# A minibinder against a bacterial MarR family regulator

The binder covers a largely helical surface of a bacterial MarR family transcriptional regulator, where arginines lie among exposed hydrophobic side chains and short loops. All structures here are computed, and each change in binding is a model's estimate of interface quality, not a measurement.

Target: MASRPQQSSPSGSPSRQAPAAARQPSCGVLFFRLSRASTEGLGGALSEVGLRAPEYAILHQLYEAGPISQQALGRALRIHASNLVALIDELEADGSVIRRRDPEDRRRYLLELTDDGLRRLAKAQTAAKSAEAEMLAPLTAAEQERLRSYLTKMAGHSCAPGDRCGKPPTR

Starting binder: SSPFTEGFTPDELEQFQVAQIIQYMQDKYFENLDNGDTEANSDPDTIEFHSLAQKFQEGSDDKADMARIKELEAKIEAKDAARQ

Folding the sequences together gives this model.
């Protein structure tokens, strides 16, 4: 038995609302749709230089942070340890990343980019720029700059999903 | 439907639901890791879940993978509930 709540609306004509999906999706739907499209575009561009998106993220993080442990890398990129092991093994096998003993704690290893890894990162960054340019192509240069400004403003307000930013409200 | 999800196609809605499941499970994983609880890391269902989650996050729309993700989340959550 479907428990269908009775609407308290009059039995007259309902308003002619457009189907939400067909005419004007919410910003939340647009963000998700564009996020999936961005993932596909980046993945396609990176595959032409022989990288997967999470491998690109690893190379970039090692470049930015310098030598770090595998655990620190997984936390920074929010990659589960089992996936990270496989990704690092691939990058080590192709010469992009090496393990080296931590001079401060010889019981553990730090991950580090090689010279080949740096060259692959540079190619990947060019591919990523091309993927972004393709995604933004429907916009004029002025529109792209305004979009970047709006997204930056929103990102400064947002924090963890479903929560406020980490700052308490001021009184 | 909520205003935030208004306008999804049926396929997009399924993908969004899977994305929410993955986010929940990843948040739980890193919360447990921060608390020093690593017991579930070697659980085969958890390993399989995160392997499929990685494929999805790389852009896979495979229907069988999405169904398996939902099944694995239910299995993992049932194991977690039994431990409490």
């Amino acid at each position: 038995m479907a428990s269908r709540p009775q609407q308290s609306s009059p039995s007259g004509s309902p308003s002619r609302q457009a189907p939400a999906a067909a005419r004007q999706p919410s910003c939340g739907v647009l963000f998700f749709r564009l996020s999936r499209a961005s993932t596909e575009g980046l993945g396609g561009a990176l595959s032409e230089v022989g990288l997967r998106a999470p491998e690109y993220a690893i190379l970039h993080q090692l470049y930015e942070a310098g030598p770090i442990s595998q655990q620190a890398l997984g936390r920074a990129l929010r990659i589960h340890a089992s996936n990270l092991v496989a990704l690092i093994d691939e990058l080590e096998a192709d010469g992009s990343v090496i393990r080296r003993r931590d001079p401060e704690d010889r019981r553990r290893y730090l991950l580090e980019l090689t010279d080949d890894g740096l060259r692959r990162l540079a190619k990947a960054q060019t591919a990523a720029k091309s993927a972004e340019a393709e995604m933004l192509a429907p916009l004029t240069a002025a529109e792209q700059e305004r979009l970047r400004s709006y997204l930056t403003k929103m990102a400064g307000h947002s924090c963890a999903p479903g929560d406020r930013c980490g700052k308490p409200p001021t009184r | 439907s909520s205003p935030f999800t208004e306008g999804f196609t049926p396929d997009e809605l399924e993908q969004f639901q899977v994305a929410q499941i993955i986010q929940y499970m990843q948040d739980k994983y890193f919360e447990n890791l921060d608390n020093g609880d690593t017991e579930a890391n070697s659980d085969p269902d958890t390993i399989e879940f995160h392997s499929l989650a990685q494929k999805f996050q790389e852009g896979s729309d495979d229907k069988a993978d999405m169904a398996r993700i939902k099944e694995l989340e239910a299995k993992i959550e049932a194991k977690d509930a039994a431990r409490q």

Edits always refer to the binder, and each trial is made on the running best and compared with it.

## Trial 1: E12→A, F30→L

E12, in helix 1, forms a salt bridge with target R33, and F30, further along, rests against target G74, R75, R78 and I79. The pair is predicted to be very harmful and is dropped. A12 loses the bridge, L30 reaches only R78, and the binder moves. Either the missing charge or the smaller hydrophobic side chain could be responsible.

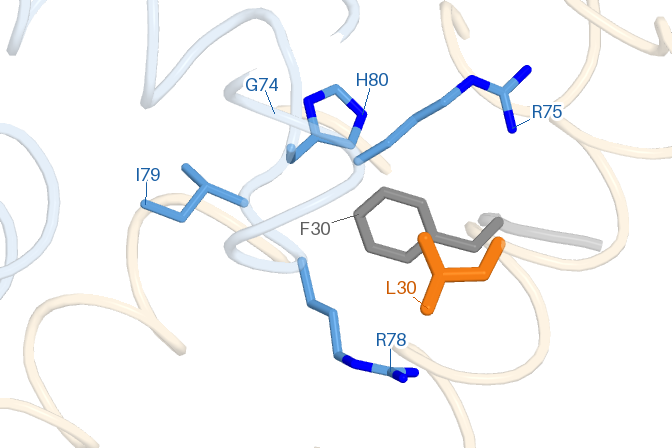
F30→L beside target G74, R75, R78 and I79, with the old side chain gray, the new one orange and target residues blue. Throughout, dashed lines are the polar contacts of just the one model drawn; the text goes by what most predictions agree on, which may be fewer bonds.

## Trial 2: Q26→T, H50→F

Q26, in helix 1, grazes target R78. H50, in helix 3, lies against target H80 and makes a backbone hydrogen bond to target N83. These edits are predicted to be beneficial and enter the running best. T26 settles against R78, F50 keeps the histidine's contacts, and binder A40 gains a backbone hydrogen bond to H80. A closer fit along this target loop may explain the gain.

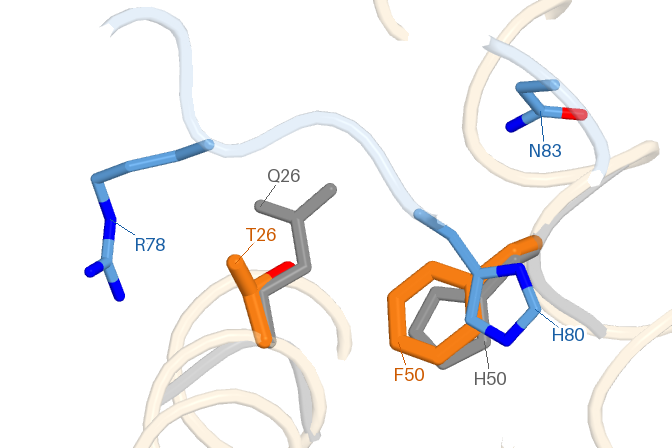
H50→F and Q26→T near target R78, H80 and N83, with the old binder laid onto the new pose.

## Trial 3: I21→V, E77→N

I21, in helix 1, brushes target Q7, while E77, in helix 4, touches target R4. The prediction is neutral, and neither edit is kept. Both new residues lack a lasting contact, which suggests that the target's N-terminal stretch contributes little.

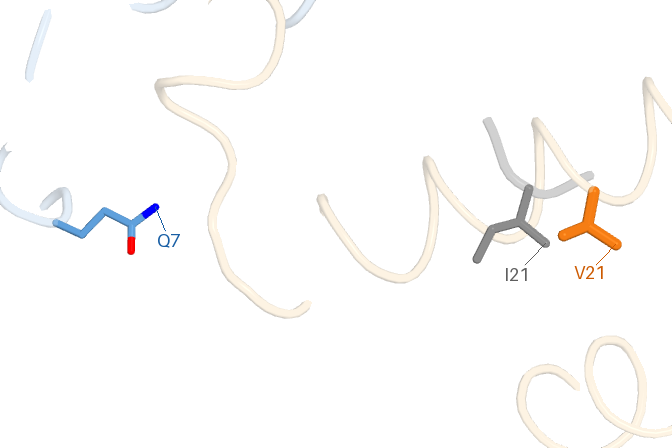
I21→V with target Q7.

## Trial 4: D34→N, Q54→D, E58→D

D34, in helix 1, pairs with target R75. In helix 3, Q54 and E58 touch target P54, and E58 also lies along target R52 and forms a salt bridge with it. The set is predicted to be strongly deleterious and is discarded. N34 makes only a hydrogen bond to R75, and both new aspartates bridge to R52 but leave P54. Charge pairing apparently cannot make up for the combined losses.

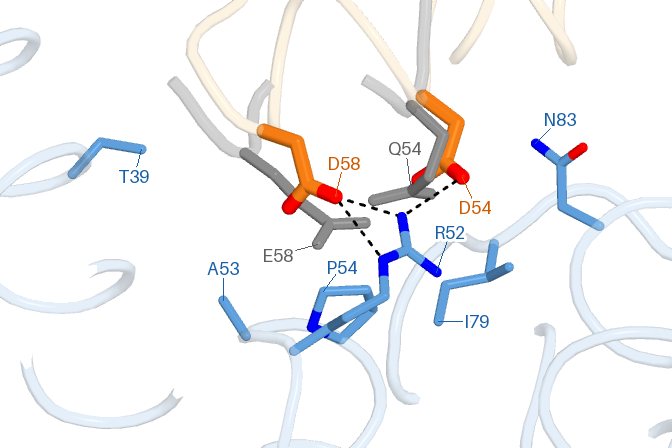
E58→D and Q54→D near target R52, P54 and N83.

## Trial 5: Y29→W, E58→H

Y29, in helix 1, leans on target H80 and hydrogen-bonds to the backbone of target A81, while E58 pairs with target R52. Predicted to be very harmful, the edits are left behind. W29 touches both of the tyrosine's partners but hydrogen-bonds to H80 instead, and H58 meets target A53 and P54 without a salt bridge. The lost charge and the bulkier ring are both plausible causes.

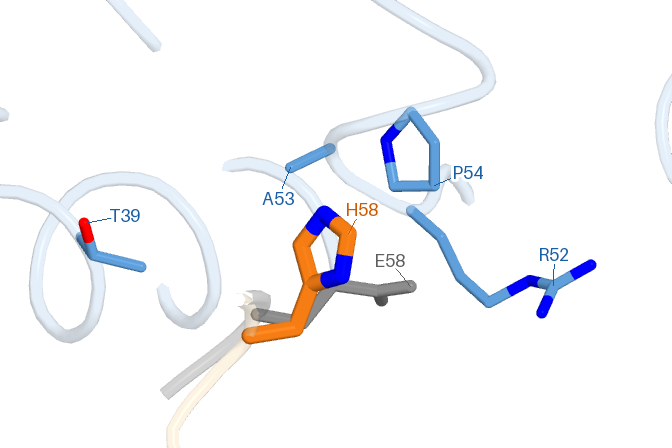
E58→H beside target R52, A53 and P54.

## Trial 6: A40→G, N41→D, Q54→M

In helix 2, the A40 backbone bonds to target H80, and N41 skims target H80 and A81. Q54 touches target P54. Together the edits are predicted to be helpful, and all are carried forward. G40 and D41 keep the earlier contacts, while M54 extends across target P54, N83 and L87. Flexible, nonpolar methionine suits that patch, though its share of the gain is not isolated.

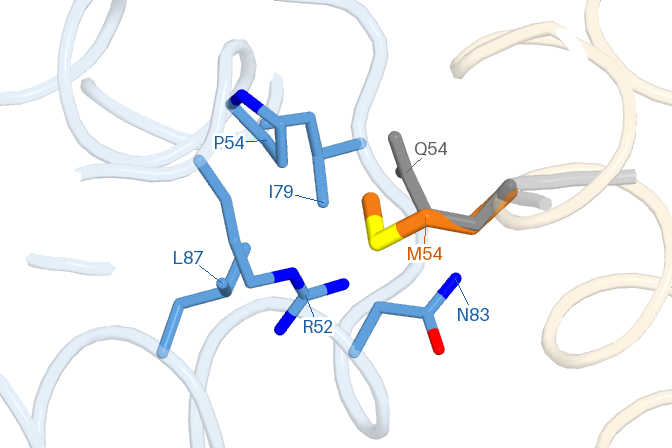
Q54→M beside target P54, N83 and L87.

## Trial 7: T5→I, E12→I, F56→N

T5, in the N-terminal loop, lightly contacts target S26 and V29, and E12 pairs with target R33. F56, in helix 3, lies against target R36 and bonds to it through the backbone. The combination is predicted to be highly deleterious and is rejected. I5 loses contact, I12 trades the salt bridge for target F32, and N56 only hydrogen-bonds to R36. As in trial 1, removing E12's charge accompanies a displaced binder and lost bonds to S26, although losing the F56 ring may also matter.

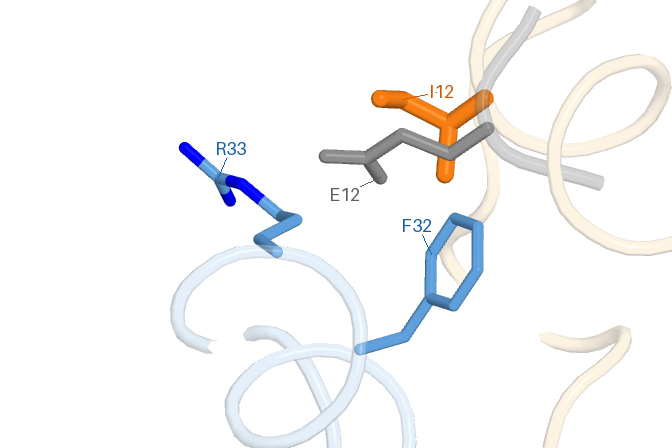
E12→I with target F32 and R33.

## Trial 8: F50→H, M54→Q, K55→R

F50 contacts target H80 and N83, M54 spans target P54, N83 and L87, and neighboring K55 has no regular partner. The changes are predicted to be harmless, and the running best stands. H50 keeps the same contacts, Q54 retains only P54, and R55 stays free. Since two earlier edits are undone at no clear cost, those gains may owe more to T26 and the helix 2 edits.

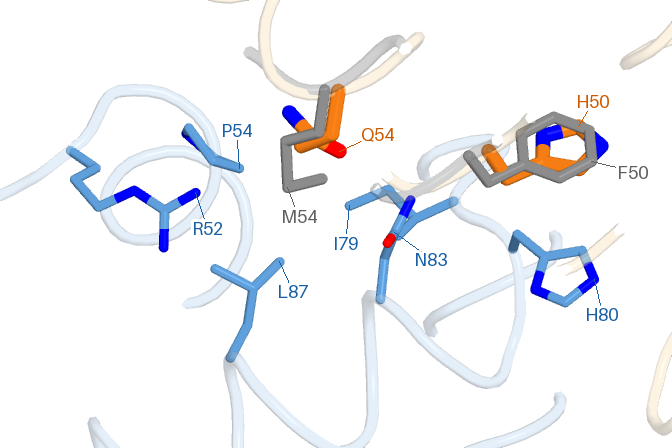
M54→Q and F50→H near target P54, H80, N83 and L87.

## Trial 9: Y24→K, D27→G, Y29→H

In helix 1, Y24 has no persistent partner, D27 pairs with target R78, and Y29 engages target H80 and A81. This set is predicted to be neutral and is not adopted. K24 stays free, G27 gives up the salt bridge, and H29 still lies against H80 without the bond to A81. Both lost interactions seem dispensable, and a modest ring may suffice at position 29.

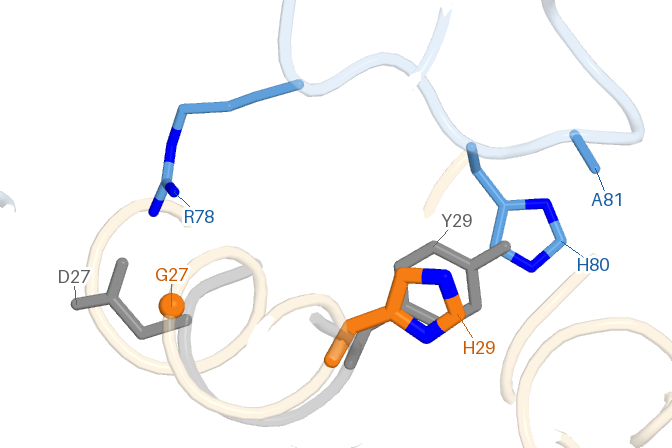
Y29→H and D27→G with target R78, H80 and A81.

## Trial 10: F4→P, D41→E, S51→T

F4, in the N-terminal loop, touches target G28 and makes a backbone bond to target S26. D41 sits loosely by target H80 and A81, and S51, in helix 3, by target N83. The edits are predicted to be harmless but are not retained. E41 and T51 remain peripheral. With P4, the loop's backbone bonds to S26 disappear, so they seem to add little.

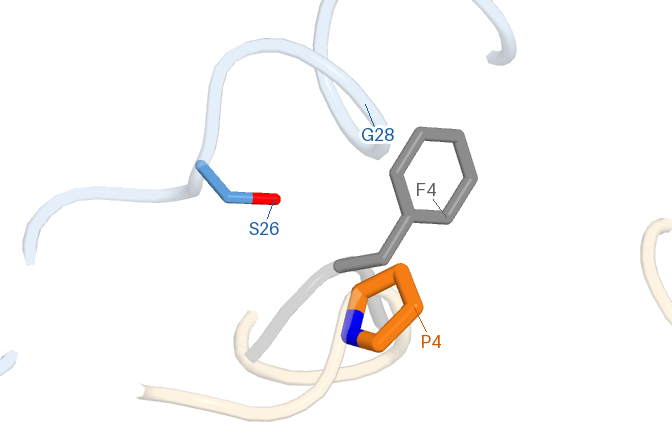
F4→P beside target S26 and G28.

## Trial 11: E12→Y, Y29→S, Q57→W

E12 pairs with target R33, Y29 engages target H80 and A81, and Q57, in helix 3, grazes target T39. The trio is predicted to be deleterious and is set aside. Y12 lies against target F32 and R33 without a charge, S29 scarcely reaches H80, and W57 adds no firm contact. The added packing probably fails to offset the lost bridge and the lost ring.

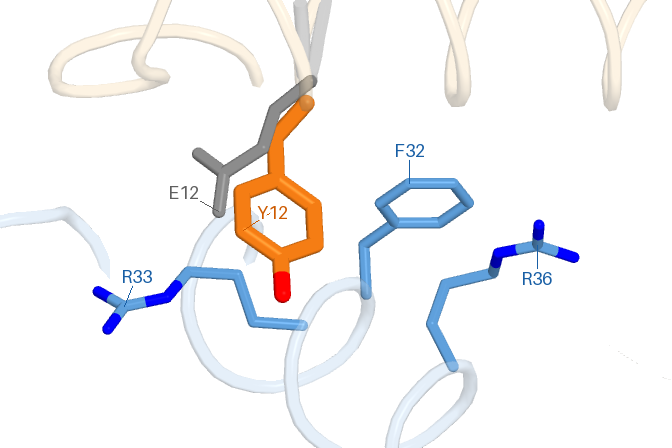
E12→Y near target F32, R33 and R36.

## Trial 12: Q15→Y, Y29→K

Q15, in helix 1, touches target F32, and Y29 contacts target H80 and A81. The predicted effect is harmful, so the running best is unchanged. Y15 reaches both F32 and target R36, K29 keeps only H80, and the binder's loop releases target S26. Lysine may be a poor substitute for a ring on this positively charged surface, but Y15 could share the blame.

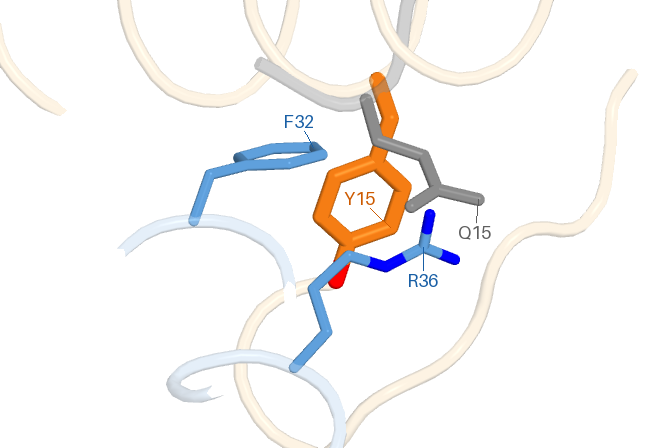
Q15→Y with target F32 and R36.

## Trial 13: F8→L, F50→H

F8, in the N-terminal loop, covers target V29 and F32, and F50 contacts target H80 and N83. The pair is predicted to be neutral and is not kept. Both replacements preserve these contacts, suggesting that position 8 can use an aliphatic side chain as well as an aromatic one.

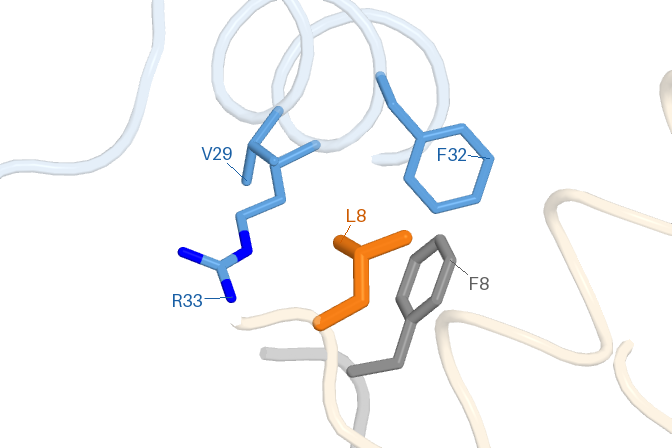
F8→L beside target V29, F32 and R33.

## Trial 14: P3→Q, E12→D, E58→R

The backbone of loop residue P3 bonds to target S26, while E12 and E58 pair with target R33 and R52, respectively. These edits are predicted to be severely harmful and are dropped. Q3 and D12 keep their interactions, but R58 puts a positive charge beside R52. Repulsion is the likeliest cause, though the shorter acid at position 12 may contribute.

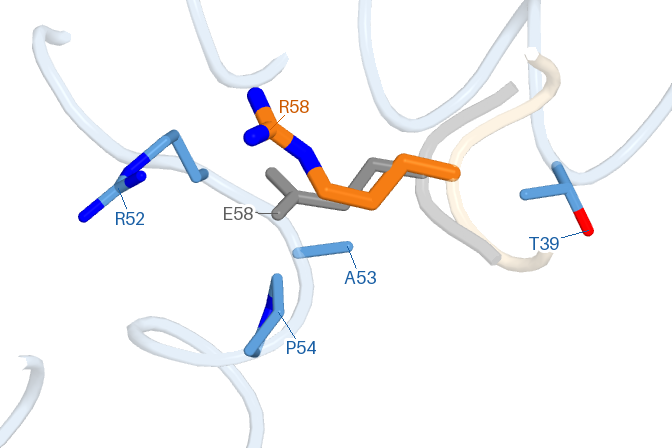
E58→R near target R52, A53 and P54.

## Trial 15: D27→T, M54→E, D61→N

D27 pairs with target R78, M54 covers target P54, N83 and L87, and D61, in the loop after helix 3, pairs with target R36. Predicted to be harmless, the set does not displace the running best. T27 and N61 hold their arginines through hydrogen bonds, while E54 touches N83 and bridges to target R52. The new bridge may offset the losses, or those losses may simply be minor.

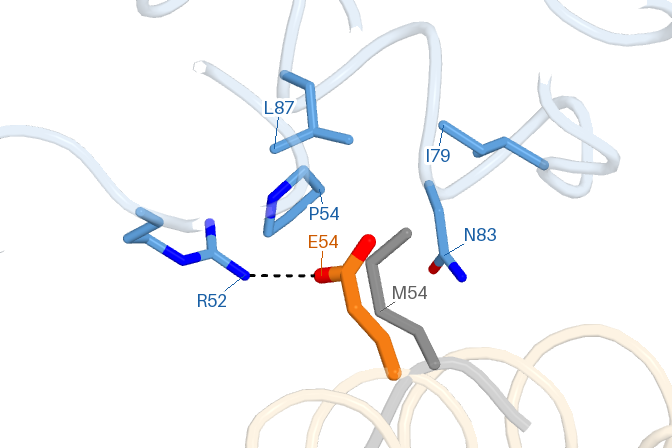
M54→E beside target R52, P54, N83 and L87.

## Trial 16: E6→N, F8→L

In the N-terminal loop, E6 shares a backbone hydrogen bond with target S26, and F8 covers target V29 and F32. The outcome is predicted to be neutral, and the edits are not taken up. N6 loses the bond and only skims V29, while L8 again holds both partners. The loop appears able to rearrange at little cost.

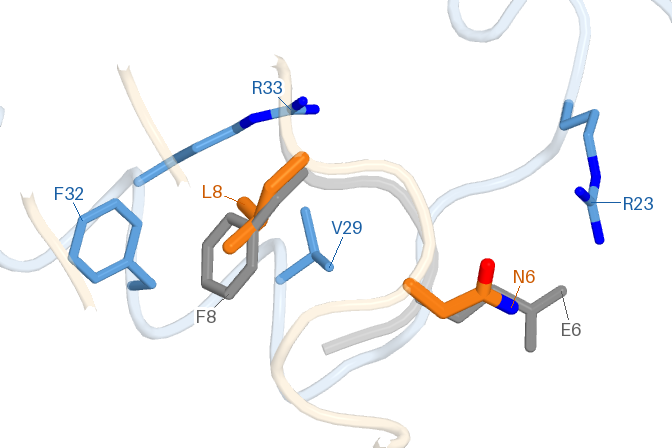
F8→L and E6→N near target V29, F32 and R33.

## Trial 17: F16→S, D41→E, E58→F

F16, in helix 1, meets target F32, D41 brushes target H80 and A81, and E58 contacts target R52 and P54. The combination is predicted to be strongly deleterious and is discarded. The binder cannot be placed reliably, so its new contacts are unknown. D41→E is tolerated in trial 10, which points toward the lost ring at 16, the lost charge at 58, or both.

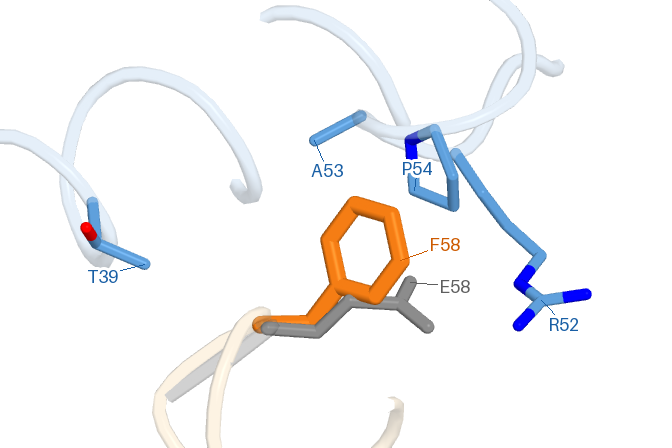
E58→F near target R52, A53 and P54, with the variant laid onto the earlier design's pose.

## Trial 18: T26→P, F50→H

T26 rests against target R78, and F50 contacts target H80 and N83. The pair is predicted to be very harmful and is rejected. H50 keeps its contacts, but P26 leaves R78, binder Y29 loses its bond to target A81, and binder F30 loses its packing with target G74 and R75. With F50→H tolerated in trials 8 and 13, proline is the likely cause, perhaps by distorting helix 1.

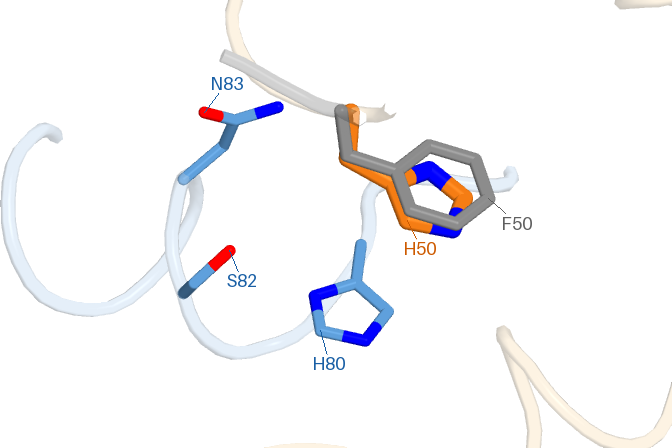
F50→H with target H80, S82 and N83.

## What this target wants from a binder

The overall best comes from trial 6 and carries Q26→T, A40→G, N41→D, H50→F and Q54→M. Its modelled interface is confident, and it is predicted to bind far better than the start.

Final binder: SSPFTEGFTPDELEQFQVAQIIQYMTDKYFENLDNGDTEGDSDPDTIEFFSLAMKFQEGSDDKADMARIKELEAKIEAKDAARQ

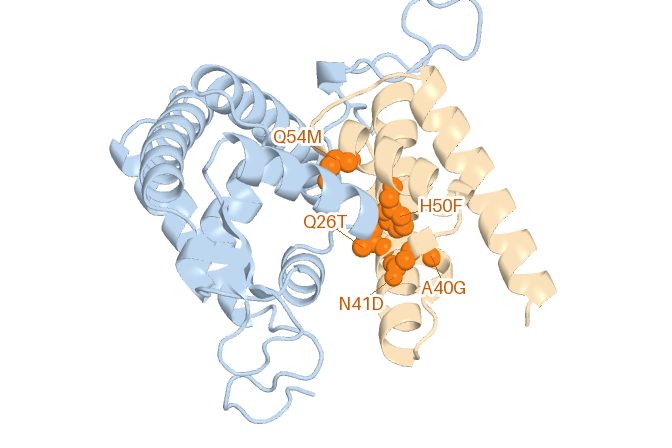
The final complex, with the target pale blue, the binder pale orange and side chains that differ from the start as orange spheres.

The predictions favor glutamate at binder positions 12 and 58, facing target R33 and R52. Every variant replacing either fares worse, even with aspartate, although other edits always come along. The acids at binder positions 27 and 61 appear more negotiable.

Around target V29 and F32, the predictions favor phenylalanine or leucine at binder position 8 and, less certainly, keeping F16. Along target G74 to N83, they favor threonine at 26, tyrosine or histidine at 29, and phenylalanine or histidine at 50, with G40 and D41 retained. Binder F30, D34 and F56 are also worth keeping, though none is tested alone. Position 54 accepts methionine, glutamine or glutamate, and the binder's backbone bonds to target S26 appear optional.

The predictions argue against proline at binder position 26, positive charge beside target R52, and trading either key glutamate for extra hydrophobic contact.